Mutational analysis of a minibinder against a DUF285 protein

The target is a DUF285 domain-containing protein from Flavobacteriaceae, possibly represented here by just one domain. Its binding site is made of loops, with a strip of aromatic side chains bordered by acidic and basic ones.

Target sequence: MDWTFLRTPFNQPIGNWDVSKVVSIEGLFSSSQFNQDIGSWDVSNVTVMYGVFYESPFNQDISAWDVGNVTYMYGMFYETPFNQDISSWDVSNVTRMAEMFKGSSFNQDLSTWNVNNVINCNSFSENTPQWVLPKPNFTNCDPN

Starting binder, 91 residues: GAEEERRRNAVLKDVMHYYMPVKDAGGAAANTGSAEAIAEFKRNTAEAKKFLKENAKEVKELIAFFKEQGKKSDQDRRRAQRIEDFFNAIV

Structure prediction before any mutation:
């Protein structure tokens, strides 16, 4: 499913798709017009989420997603209006969060995230002046 | 038309497929200095270099297209710069 809707006007209701066997959704909605409810997707087998919503208008509740197997979240919400409470996500297996919220509208408390395995968080929240709530406590990278 | 747009998007898909792993592994290698991160960065860079050299004409056309779109779109201006910097750094 990697890059399937890159730079298309795609914005169809696909919440009923069975993605339970998918292992990567890299760039799936990057530069698209996608903003539909996919909160019911079973993403529990996904390990790669590079740029899933990169430069899209996405802002739907995905707090129920099981991201416990994800390793890569580089640029996932880069330049999006995304601002849903995902503090419940288990991100303990993630190693890459660079640019994850850069230029986004995000403002949620992520201080409870276990980010001890993250080794690349460069520019994690760059250009988010509205983000005043607590950020993750990175211990193995500098998020600036 | 629609066929040209689909071909352009196919080139963009491939460019982005190589871009994100190279940028990410490069950051991890710089941050940690670990042998594993450096090896990943070298592998990802070698794969990207092969793709960019084999498709140089199409990638240069893509850069030119987004530079033109970038006259009216900051998103496309940034996209053009990102792809051009990546191409010049690797090739």

The binder meets the site through three helices. Each candidate mutates the best design so far, the incumbent, and is compared with it. All structures and binding effects described here are computed predictions and, however plausible, have not been measured.

Candidate 1. Arginine in place of Phe66, in helix 2, scores far below the starting design. The phenylalanine packs against target Arg7, whereas arginine sets a second positive charge beside it. Repulsion and lost packing probably both contribute.

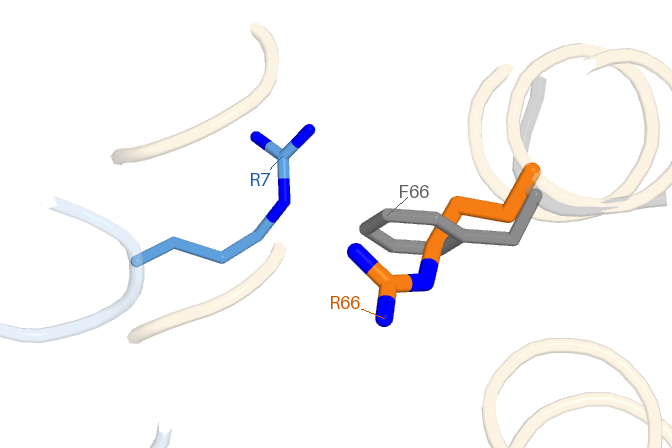
Arginine in place of Phe66 near target Arg7, with the old side chain gray, the new one orange and the target blue. Dashes in these pictures mark polar contacts in a single prediction; the text follows the consensus of the predictions, so the two can differ.

Candidate 2. With glutamate in place of Ala25 and leucine in place of Gly27, both in helix 1, the design falls far below the incumbent. Glu25 gains a salt bridge to target Arg96, and Leu27 rests against target Asn120 and Asn122. However, binder His17 loses its hydrogen bond to target Glu26, and Met20 and Ala28 lose some packing. The added bulk may displace the helix, though neither mutation is isolated.

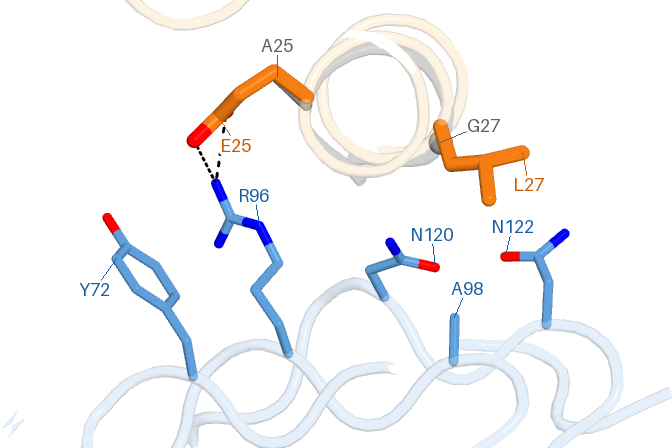
Glutamate in place of Ala25 and leucine in place of Gly27, with target Arg96, Asn120 and Asn122.

Candidate 3. Arginine in place of both Lys13 (helix 1) and Gln75 (helix 3) scores above the incumbent. Arg13 lies against target Trp3 and Leu6, as the lysine does. Arg75 retains the glutamine's packing on target Glu55, and adds a salt bridge to target Glu79 and hydrogen bonds to the backbone of both. A long cation suits this acidic patch, but the credit cannot be divided. Both mutations are carried forward in the new incumbent.

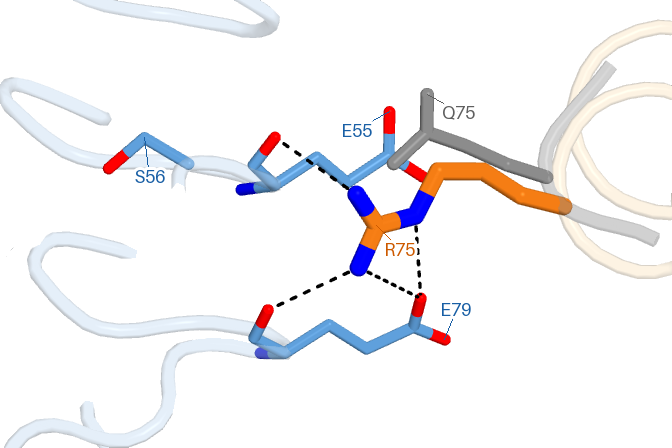
Arginine in place of Gln75, with target Glu55, Ser56 and Glu79.

Candidate 4. Tryptophan in place of Glu40 (helix 2), together with tyrosine in place of Arg78 (helix 3), scores far below the incumbent. The original residues form salt bridges to target Arg96 and Glu79, respectively, which neutral rings cannot do. No reliable binding geometry emerges, so the new contacts are unknown.

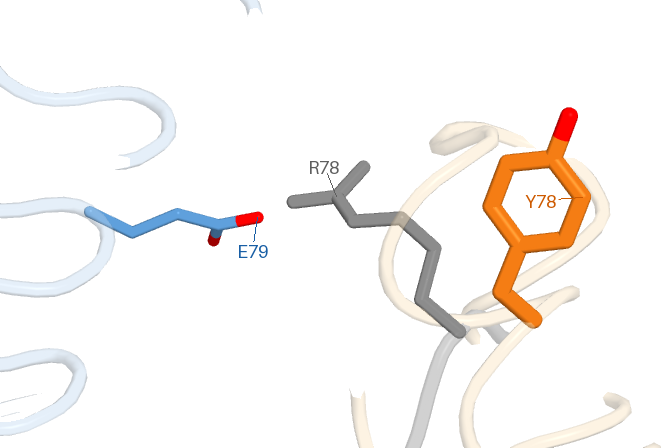
Tyrosine in place of Arg78 near target Glu79, superposed on the incumbent's pose.

Candidate 5. Lysine in place of Gly27 alone puts the design far below the incumbent. The glycine only grazes target Asn120 and Asn122, and with lysine the binder cannot be placed with confidence. Taken with the leucine of candidate 2, this suggests that a large side chain fits poorly here.

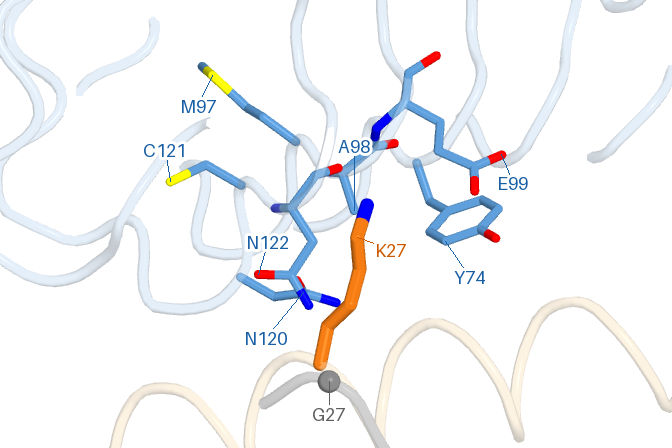
Lysine in place of Gly27 near target Asn120 and Asn122, superposed on the incumbent's pose.

Candidate 6. Glutamate in place of Tyr19 (helix 1) and alanine in place of Arg75 score below the incumbent. Position 19 loses a marginal contact with target Tyr74. Alanine gives up the salt bridge to target Glu79 and both backbone hydrogen bonds, and scarcely reaches target Glu55. That larger loss is the likelier cause, despite new salt bridges from binder Asp76 and Arg78.

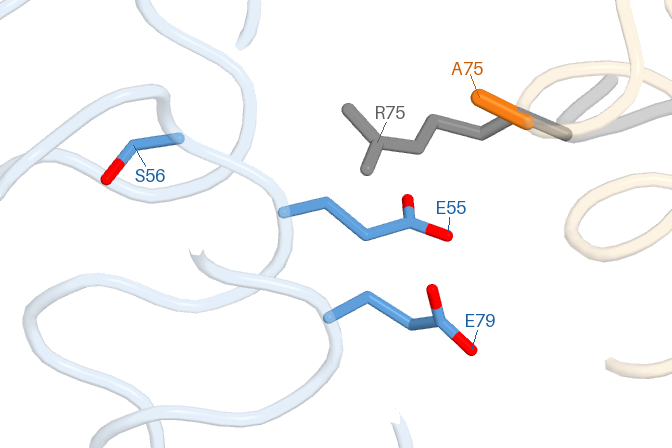
Alanine in place of Arg75, with target Glu55, Ser56 and Glu79.

Candidate 7. Methionine in place of Glu40 scores far below the incumbent. The salt bridge to target Arg96 gives way to faint contact with that residue and target Tyr72. With no other mutation present, the result points to a need for the negative charge, consistent with candidate 4.

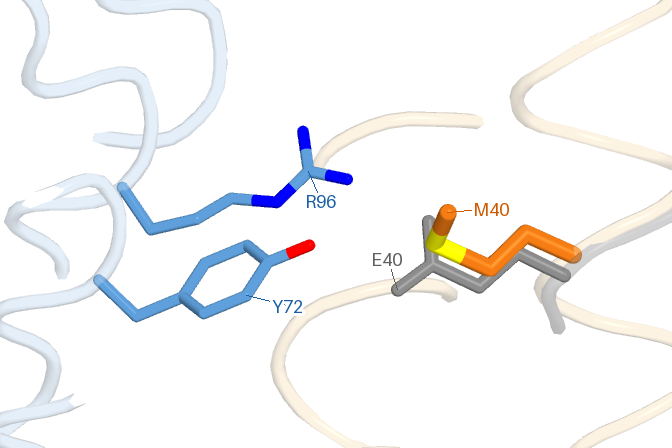
Methionine in place of Glu40, with target Tyr72 and Arg96.

Candidate 8. With isoleucine in place of Arg13, the design scores below the incumbent. Both side chains pack against target Trp3 and Leu6, so the local contacts do not explain the drop. Elsewhere, binder Asn9 loses a hydrogen bond to the backbone of target Arg7, and binder Arg82 no longer lies against target Tyr54, which may reflect a small shift in pose.

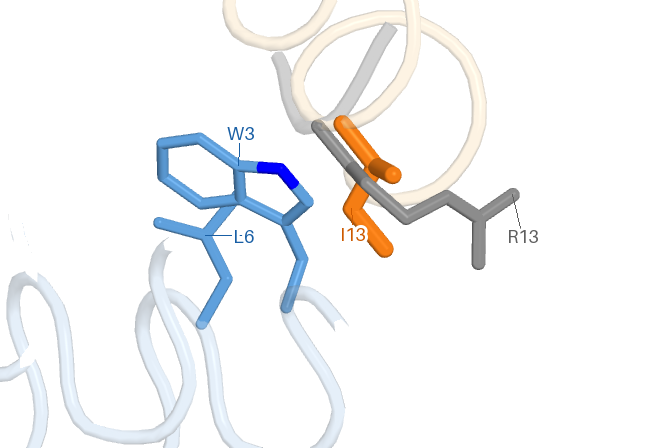
Isoleucine in place of Arg13, with target Trp3 and Leu6.

Candidate 9. Threonine in place of Glu5 (helix 1) and histidine in place of Arg79 (helix 3) land far below the incumbent. Thr5 loses the salt bridge to target Arg7. His79 removes a positive charge from beside that arginine, but forfeits a hydrogen bond to target Ser31 and a salt bridge to target Glu55. Binder Arg75 also loses its salt bridge. These losses apparently outweigh the relief from repulsion.

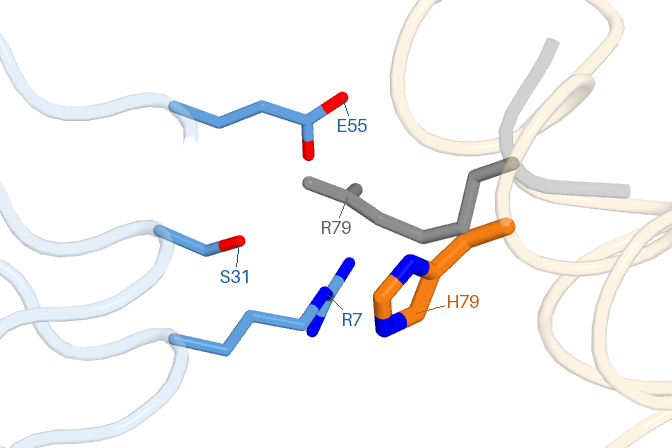
Histidine in place of Arg79, with target Arg7, Ser31 and Glu55.

Candidate 10. Valine in place of Met20, in helix 1, scores below the incumbent. Methionine reaches across target Trp3, Tyr50, Gly51, Tyr54 and Tyr74, while the shorter, branched valine misses Gly51 and Tyr54. A long, flexible side chain seems to fill this aromatic surface more fully.

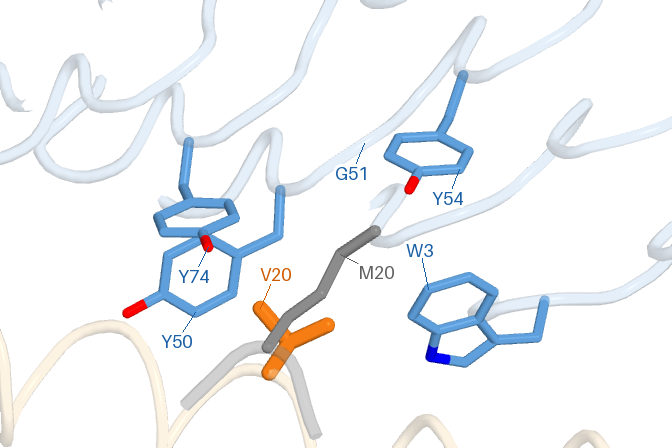
Valine in place of Met20, with target Trp3, Tyr50, Gly51, Tyr54 and Tyr74.

Candidate 11. Lysine in place of Arg82, in helix 3, scores about level with the incumbent and is not retained. It preserves the hydrogen bonds to target Tyr54 and Tyr78, but loses the packing on that Tyr54 and the salt bridge to target Glu55. The hydrogen bonds may be what matters most here.

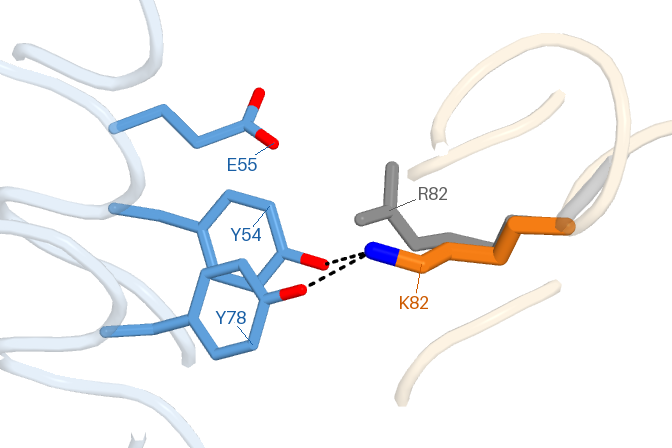
Lysine in place of Arg82, with target Tyr54, Glu55 and Tyr78.

Candidate 12. Glycine in place of Ala25, combined with lysine in place of Arg75, scores below the incumbent. Position 25 remains in slight contact with target Arg96. Lys75 keeps the charge, yet only brushes target Glu55 and makes none of the arginine's bonds. Charge alone may be insufficient, although glycine could also destabilize helix 1.

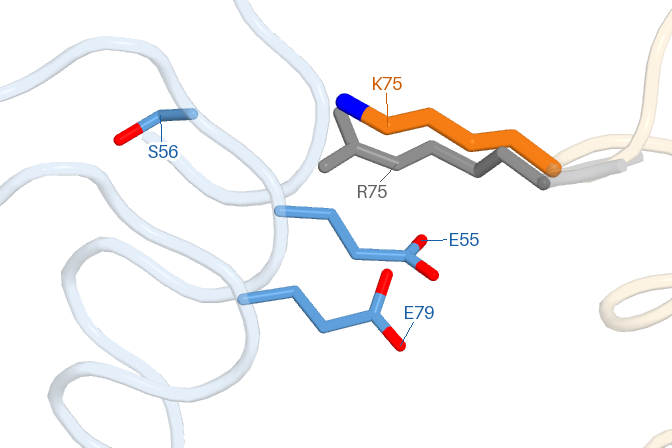
Lysine in place of Arg75, with target Glu55, Ser56 and Glu79.

Candidate 13. Tryptophan in place of Met16 (helix 1) and asparagine in place of Arg75 leave the design below the incumbent. Methionine packs on target Trp3 and Tyr54, tryptophan on Trp3 only. Asn75 still rests against target Glu55, but without the backbone hydrogen bonds or the salt bridge to target Glu79. Either loss could be responsible.

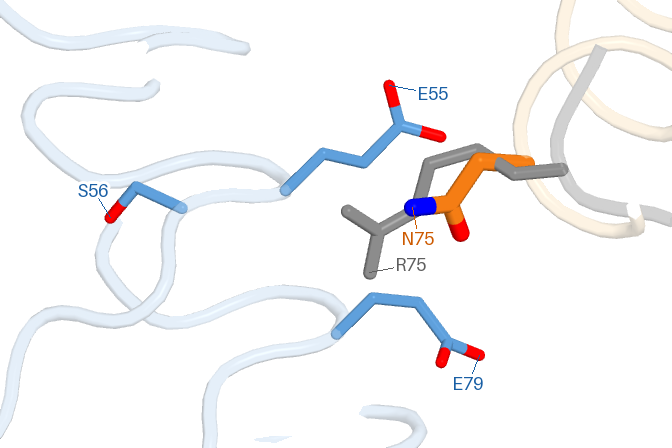
Asparagine in place of Arg75, with target Glu55, Ser56 and Glu79.

Candidate 14. Tyrosine in place of Phe65, in helix 2, scores essentially even with the incumbent, which stands. Both rings make only glancing contact with target Arg7, and the added hydroxyl finds no partner on the target.

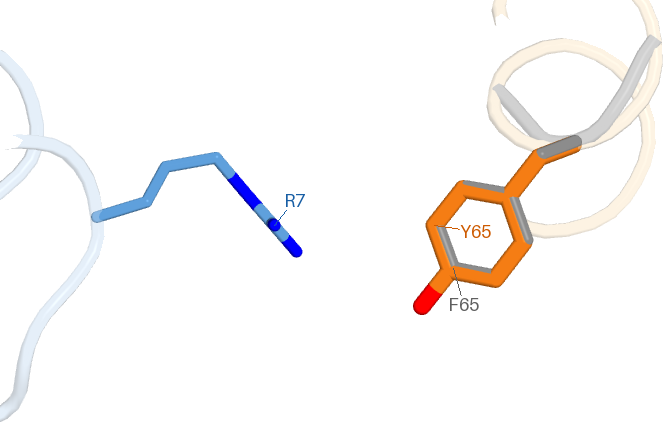
Tyrosine in place of Phe65, with target Arg7.

Candidate 15. With lysine in place of Arg78 and glycine in place of Arg79, the design drops far below the incumbent. Neither new residue keeps a stable contact, so the salt bridges to target Glu79 and Glu55 and the hydrogen bond to target Ser31 disappear. Binder Glu5 also releases target Arg7. As in candidate 9, binder Arg79 appears important, though it is again not mutated alone.

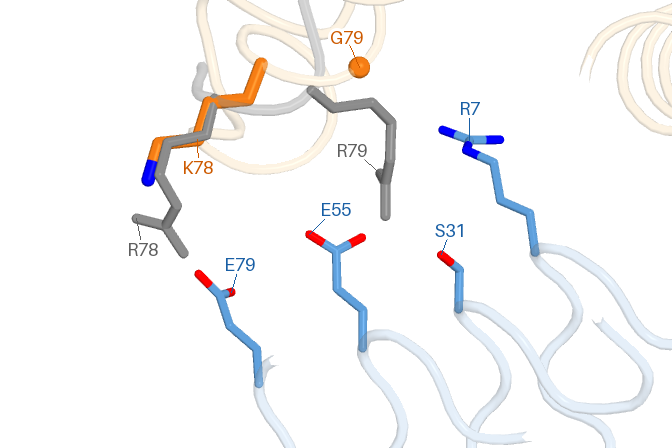
Lysine in place of Arg78 and glycine in place of Arg79, with target Arg7, Ser31, Glu55 and Glu79.

Candidate 16. Arginine in place of Pro21, in helix 1, scores above the incumbent. Proline hardly touches target Tyr50, whereas arginine packs against it and forms a salt bridge to target Glu26. Binder His17 also gains packing on target Trp3. The new contacts probably explain the gain, and removing a proline may steady the helix. This design becomes the incumbent.

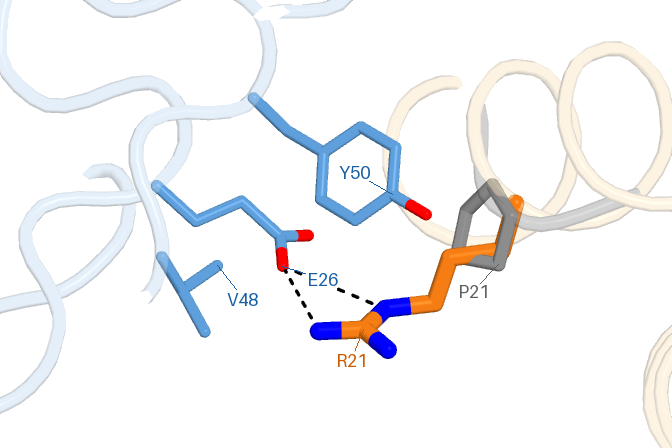
Arginine in place of Pro21, with target Glu26, Val48 and Tyr50.

Candidate 17. Glutamine in place of Leu12 and tryptophan in place of Thr32, both in helix 1, score on a par with the incumbent and are not adopted. Gln12 keeps the packing on target Leu6 and Arg7 and adds a hydrogen bond to the latter. Trp32 extends the contact with target Ile119 to Asn140. Binder Glu5 loses its salt bridge to target Arg7, perhaps offsetting these gains.

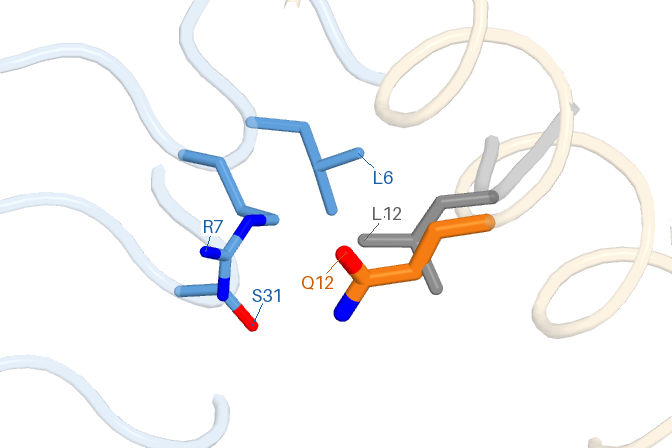
Glutamine in place of Leu12, with target Leu6, Arg7 and Ser31.

The best design is candidate 16, with arginine in place of Lys13, Pro21 and Gln75. It scores far above the start, and its interface is predicted with confidence.

Final sequence: GAEEERRRNAVLRDVMHYYMRVKDAGGAAANTGSAEAIAEFKRNTAEAKKFLKENAKEVKELIAFFKEQGKKSDRDRRRAQRIEDFFNAIV

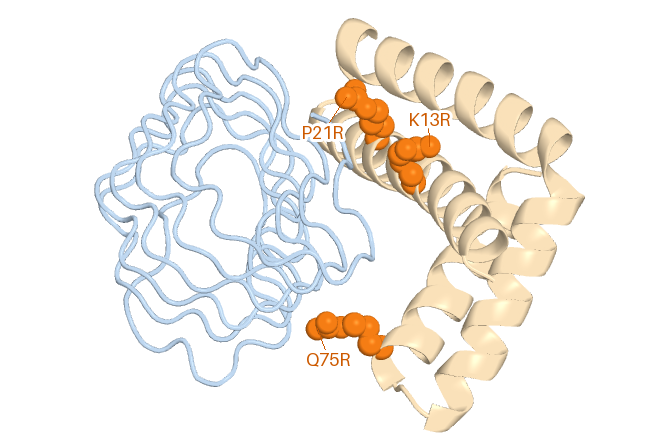
The final complex, with the target pale blue, the binder pale orange and the side chains that differ from the start as orange spheres.

The predictions favor a helix 1 that covers the target's aromatic strip with long side chains: Met20 at the center, Met16 beside it, and arginine rather than isoleucine at position 13. Binder Asp24 bonds to target Tyr50, Arg96 and Asn120, though its contribution is untested. Around this core they favor complementary charge, with Arg21 facing target Glu26 and Glu40 facing target Arg96. On helix 3, arginines at 75, 78 and 79 engage target Glu55 and Glu79, a pattern supported only by paired mutations, while position 82 accepts arginine or lysine. Target Arg7 is best met by binder Phe66 and probably Glu5. The changes to avoid are a positive charge at binder position 66, a large side chain at 27, a hydrophobic residue at 40, a short branched one at 20 and, less certainly, replacement of the arginines at 75, 78 and 79.